Client: The target is an NTP-binding protein from Sutterellaceae.

Target sequence: MKIDQETVTFEDIGHWEELAKRALGQSDAVFDCSGVRNADSALLALILKWLQQAQQQKLQAKIVNLPEGMWSLAKLYGVRELIRPYCEKTSTAQI

Starting nanobody, numbered sequentially: QVQLQESGGGLVQAGGSLRLSCAASGNTFLNFIRGWYRQAPGKEREFVAAIFSDGGTFYADSVKGRFTISRDNAKNTVYLQMNSLKPEDTAVYYCASLLTMYWGQGTQVTVSS

A model of the two together, with the target as the first chain:
């Protein structure tokens, strides 16, 4: 699943929730944040829902291109260690 | 404003069970994710379990198969059923409305060997 908006809002959350469920049902367990430029709590909420759906379906979830600001927000909300195991990051992905 | 109140903590023998409750009051407009954290003495607070508004659940690996989170939307209350308790489950348990920065005051769970 790829986010095609620069900013995810709480008004969008119901729409993205439904898309996450359908995308996983189609066997794509990759959540791609490359289109997002503004890290916020709405994106974090969507990521958590994605992980919950992947766990329920017993899929190997993967998050790619997590915005750098998201780590600070994830720490603030106490969910950083929850999402960290699913984040794929090569040493060259940032360069 | 969301106000969160935990109850149901106490002293229990290893192998026993407890059920924690978390009642929420006030304006809970964005109550997307409710959950439980715990903090043992000298340790960082850690995630335990979460439940989404649609009923979906998510658990830390350390509690899978032993703990069950549930919710009653009519009462605006979240529950944590803790079975097969171990001394390492001893902690202050906090309920939270995730991504809103609201936490309860905590309830002590002590598991004796």
């Amino acid at each position: 699943m790829k986010i095609d908006q620069e900013t995810v809002t709480f008004e969008d959350i119901g729409h993205w929730e439904e898309l996450a469920k359908r995308a996983l049902g189609q066997s794509d367990a990759v959540f791609d944040c490359s289109g997002v430029r503004n890290a916020d709590s709405a994106l974090l909420a969507l990521i958590l829902k994605w992980l919950q759906q992947a766990q329920q379906q017993k899929l190997q979830a993967k998050i790619v291109n997590l915005p750098e600001g998201m780590w600070s927000l994830a720490k603030l909300y106490g969910v950083r260690e929850l999402i960290r195991p699913y984040c794929e990051k090569t040493s060259t992905a940032q360069i | 404003q969301v106000q969160l109140q935990e109850s149901g903590g106490g002293l229990v023998q290893a192998g026993g069970s407890l059920r924690l409750s978390c009642a929420a009051s006030g304006n809970t407009f964005l109550n997307f994710i409710r959950g439980w954290y715990r903090q043992a003495p000298g340790k960082e607070r850690e995630f335990v379990a979460a439940i989404f508004s649609d009923g979906g659940t998510f658990y830390a690996d350390s509690v899978k198969g032993r703990f069950t989170i549930s919710r009653d939307n009519a009462k605006n209350t979240v529950y944590l059923q803790m079975n097969s308790l171990k001394p390492e489950d001893t902690a202050v348990y906090y309920c939270a409305s995730l991504l809103t920065m609201y936490w309860g005051q905590g309830t002590q769970v002590t598991v004796s060997s």

Consultant: Every structure and binding outcome here is predicted, with nothing measured.

Client: What does the first round, F58P+L98S in the binder, do?

Consultant: It comes out far behind the starting design, our template, with no reliable pose. In CDR2, F58 lies against target Q52, Q55 and L82, while L98 in CDR3 only grazes target V79. Losing the ring is a plausible cause, but the mutations aren't separated.

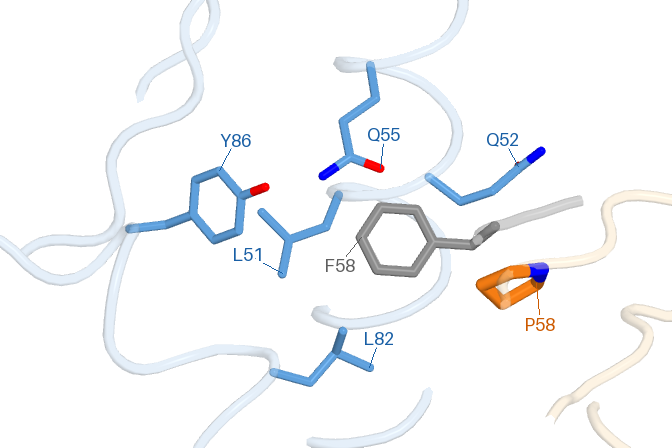
F58P near target Q52, Q55 and L82, with the old side chain gray, the new one orange and target residues blue. Only one of the repeated predictions is pictured each time, with dashes for its possible hydrogen bonds; a bond that most other predictions lack is treated as absent in the text.

Client: What about D54G+T57P in CDR2?

Consultant: That falls behind in the prediction. Glycine removes D54's salt bridges to target K21 and K49, and proline loses T57's light contact with target Q52 and Q55. The pose shifts, bringing binder F32 against target K49. Escaping D54's repulsion from target E17 apparently doesn't compensate, though either mutation could be responsible.

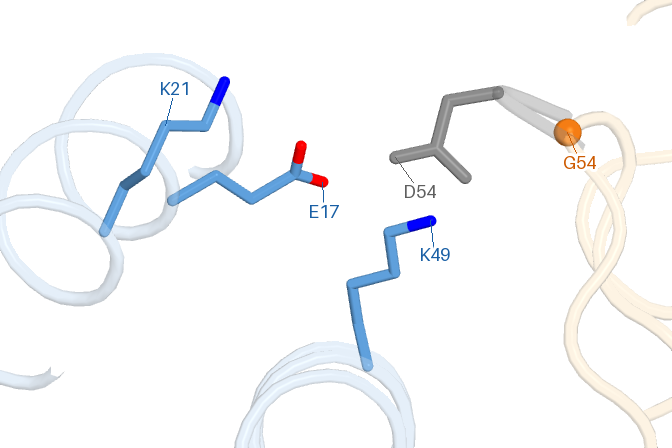
D54G near target E17, K21 and K49.

Client: And F52Y+F58W?

Consultant: The pair lands far behind. The template's F52, also in CDR2, rests against target L48, K49 and Q52, next to F58's patch. Enlarging both side chains may spoil the fit, but no dependable pose emerges to show how.

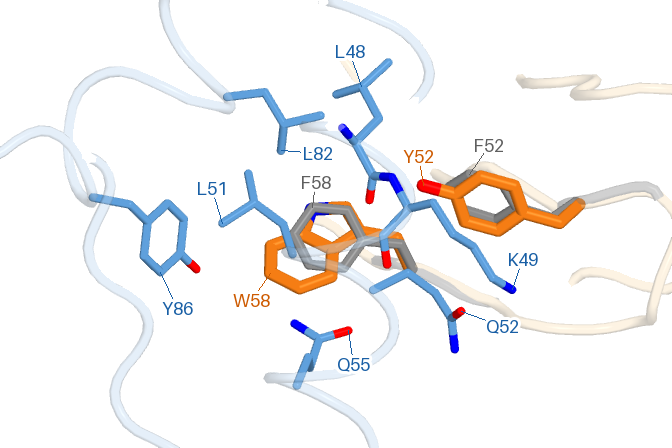
F52Y+F58W laid onto the template's pose, near target L48, K49, Q52, Q55 and L82.

Client: How does G56L fare?

Consultant: It trails the template. Leucine makes fuller contact with target Q52 than glycine does, but binder F58 loses target Q55. Added bulk in CDR2 seems to gain one contact at a neighbor's expense.

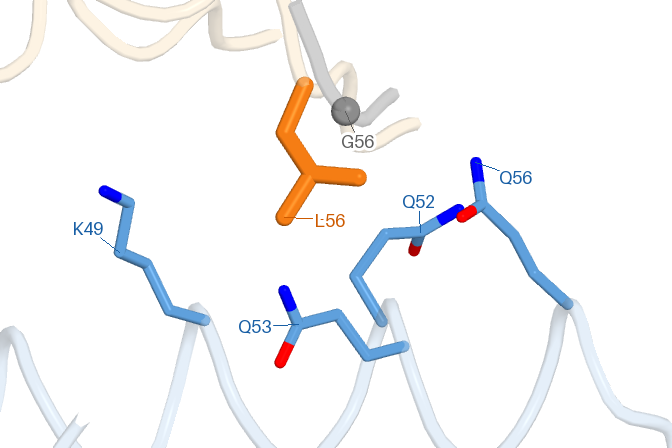
G56L near target K49, Q52, Q53 and Q56.

Client: What happens with T57F?

Consultant: The prediction is about level, so the template stays. Threonine skims target Q52 and Q55, and phenylalanine skims only Q52. The ring apparently finds little surface to cover.

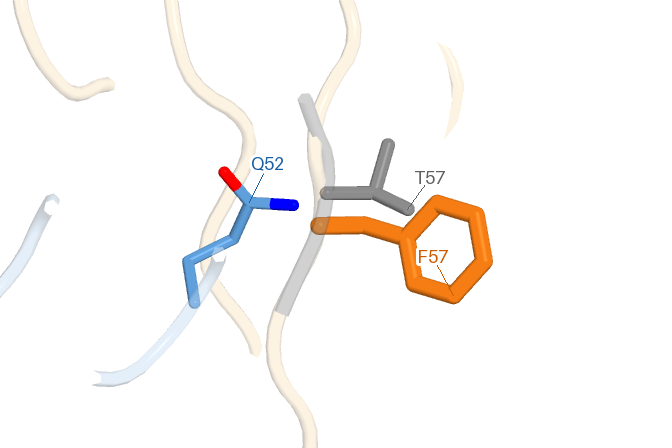
T57F near target Q52.

Client: And F58Y?

Consultant: It comes out behind. Tyrosine keeps target Q55 and L82 but loses Q52. Its only addition is a hydroxyl, which is costly to bury without a partner and may nudge the ring out of place.

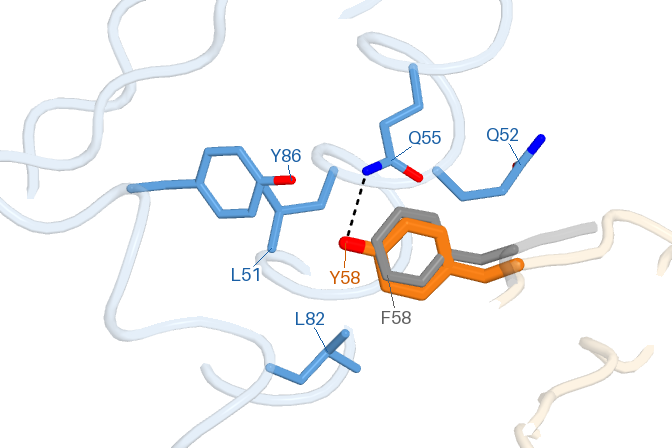
F58Y near target L51, Q52, Q55 and L82.

Client: What does Y59G do?

Consultant: It roughly ties with the template and isn't kept. Either residue only brushes target Q55, suggesting that this CDR2 ring, unlike its neighbor F58, contributes little to the interface.

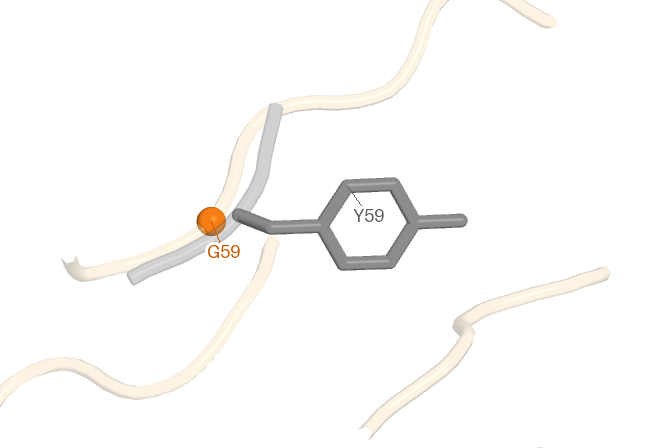
Y59G, with no target residue close enough to draw.

Client: How about D54E+F58T?

Consultant: This round ends far behind, without a trustworthy pose. Glutamate keeps the charge that pairs with target K21 and K49, but reaches farther. Threonine is probably too small to cover F58's patch, though the blame can't be assigned to it alone.

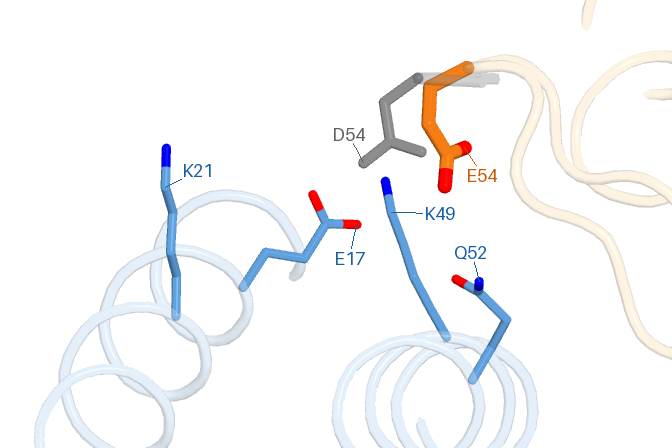
D54E near target E17, K21, K49 and Q52.

Client: And I33L in CDR1?

Consultant: It comes out about even, and I33 stays. Isoleucine sits against target L48, whereas leucine, branched differently, hardly reaches it. That contact seems to tolerate loosening.

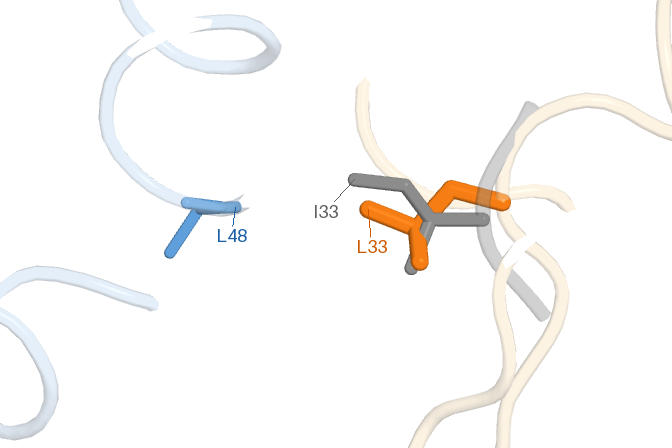
I33L near target L48.

Client: What does L98N do?

Consultant: It comes out ahead in the prediction and becomes the template. Leucine's faint contact with target V79 gives way to asparagine lying against target F10. Binder F32 gains target F10 and K49, and framework E44 forms a salt bridge with target K75, while binder Y37 loses its packing against target G78. The benefit may come from this wider resettling more than from asparagine's polarity.

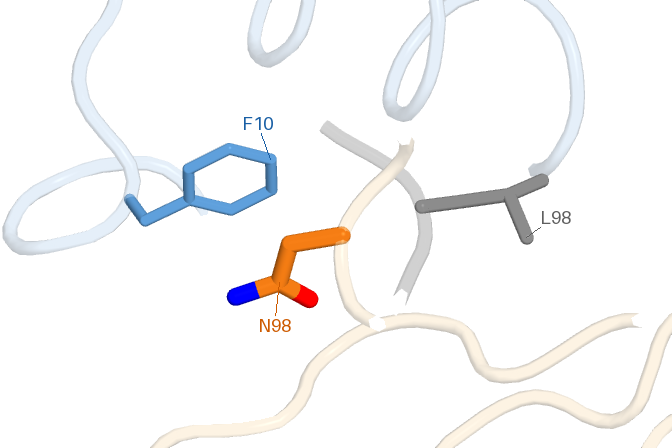
L98N near target F10, with the old binder laid onto the new pose.

Client: How does G56F+L99V fare?

Consultant: It drops far behind the new template and can't be placed with confidence. In CDR3, L99 contacts target L44, A45 and Y77, with a backbone hydrogen bond to Y77. Valine shortens that side chain, while phenylalanine adds bulk beside target Q52. The G56L result makes crowding at 56 a suspect, without proving it.

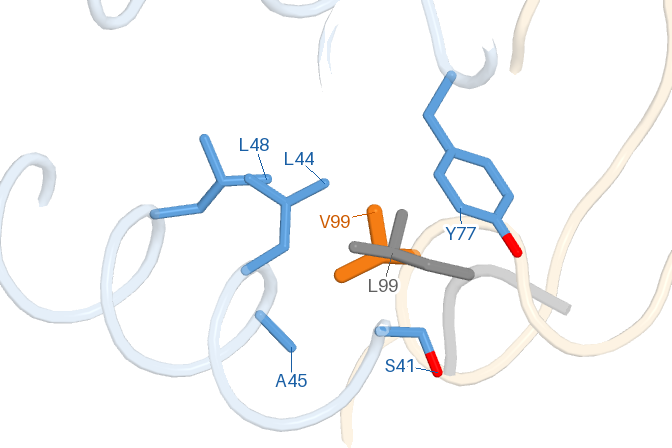
L99V laid onto the template's pose, near target L44, A45, L48 and Y77.

Client: What about F52Y alone?

Consultant: The prediction puts it far behind, with no convincing pose. F52 meets target L48, K49 and Q52, and I infer that this site cannot accommodate an added hydroxyl.

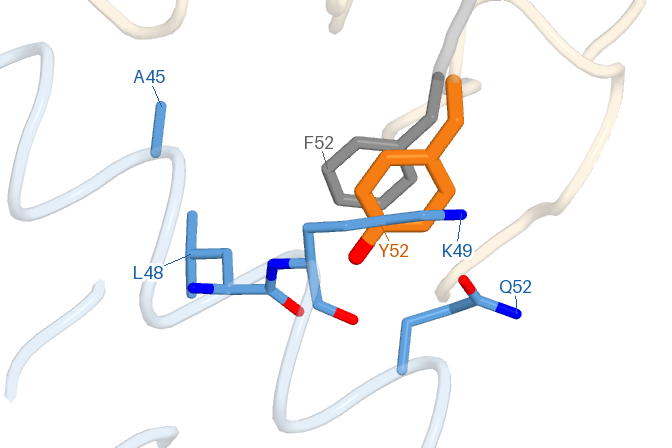
F52Y laid onto the template's pose, near target L48, K49 and Q52.

Client: And F52L?

Consultant: That also finishes far behind, its placement uncertain. Leucine is nonpolar but lacks the broad, flat face that phenylalanine offers target L48, K49 and Q52. Hydrophobicity alone seems insufficient here.

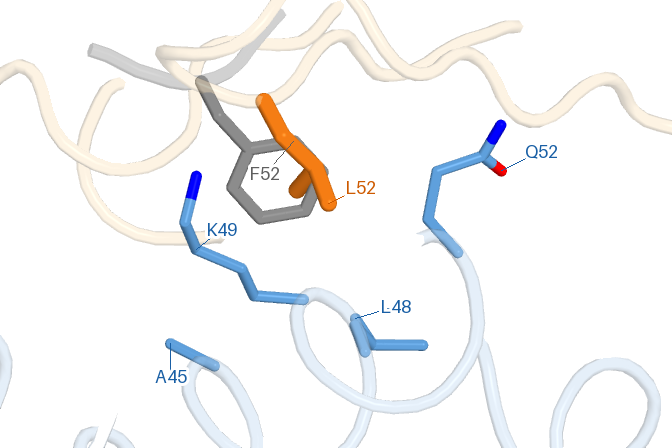
F52L near target A45, L48, K49 and Q52.

Client: What comes of F58N+M101D?

Consultant: It falls far behind. Asparagine only grazes target L48 and Q52, giving up F58's broad contact. In CDR3, aspartate trades methionine's packing against target L76 and Y77 for hydrogen bonds to target S41 and Y77. Binder E44 loses its salt bridge, F47 its backbone hydrogen bond with target G78, and F52 its contact with target Q52. The new polar bonds apparently cannot repay the pair's losses.

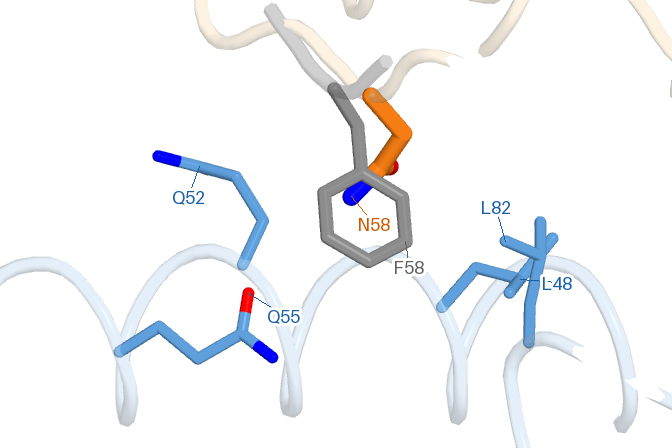
F58N near target L48, Q52, Q55 and L82.

Client: And L99V+T100G?

Consultant: This pair moves ahead and becomes the template. Valine keeps target L44, A45 and Y77, though without the backbone hydrogen bond, and position 100 still just brushes Y77. Binder I33 now settles against target L48, and M101 against target F10. Glycine may let CDR3 adjust around the shorter side chain, but neither mutation earns the credit alone. Valine is evidently tolerated here, which adds suspicion to G56F in the earlier pair.

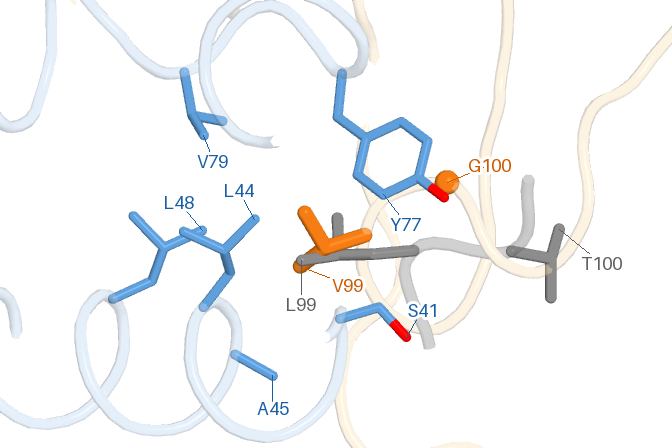
L99V+T100G near target L44, A45, L48 and Y77.

Client: How does F58W do alone?

Consultant: It comes out behind. In this template, F58 meets target L51, Q52, Q55 and L82. Tryptophan loses Q55, and binder F47 loses target V79, so the larger ring may disturb the neighboring framework contact.

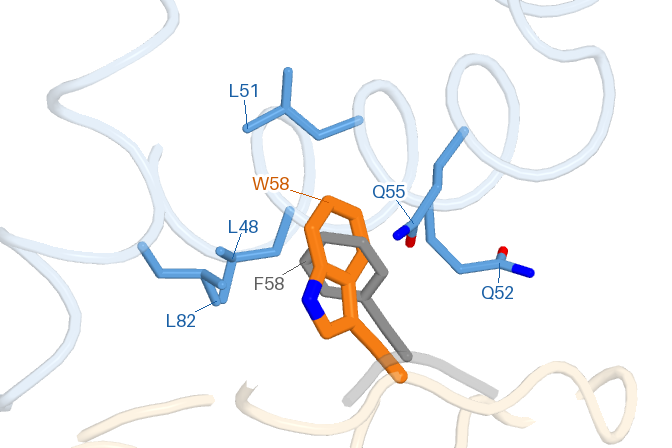
F58W near target L51, Q52, Q55 and L82.

Client: Which design is best overall?

Consultant: The one carrying L98N+L99V+T100G. It comes out far ahead of the start, with moderate confidence in its predicted interface.

Final sequence: QVQLQESGGGLVQAGGSLRLSCAASGNTFLNFIRGWYRQAPGKEREFVAAIFSDGGTFYADSVKGRFTISRDNAKNTVYLQMNSLKPEDTAVYYCASNVGMYWGQGTQVTVSS

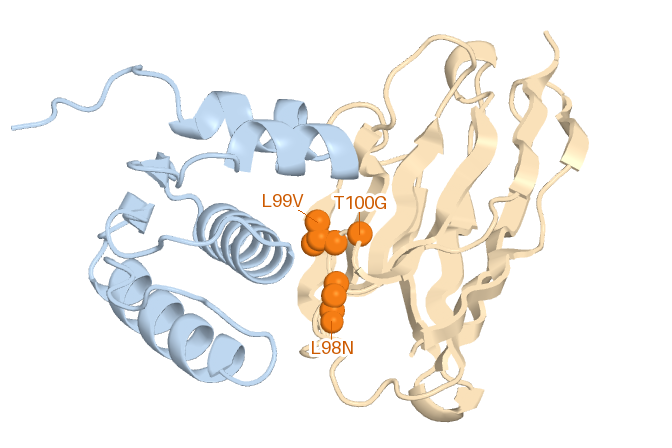
The final complex, with the target pale blue, the binder pale orange and side chains that differ from the start as orange spheres.

Client: So what does this target want from a binder?

Consultant: The predictions favor phenylalanine at binder positions 52 and 58, covering the target's helical surface from L48 to Q55, plus L82. In CDR1, F32 spreads across target F10, I13, E17, A45 and K49, and an aliphatic residue at 33 meets L48. For CDR3, they favor N98 beside target F10, and V99 with G100, keeping a nonpolar side chain against target L44, A45 and Y77.

The modelled framework contributes too: F47 meets target G78, V79 and L82, and W103 meets Y77. Acidic binder residues E44 and D54 pair with target K75 and K49, respectively.

The predictions argue against replacing either CDR2 phenylalanine, even with tyrosine, and against adding bulk at 56. Removing D54's charge or making M101 acidic also looks risky, though each appears only alongside another mutation.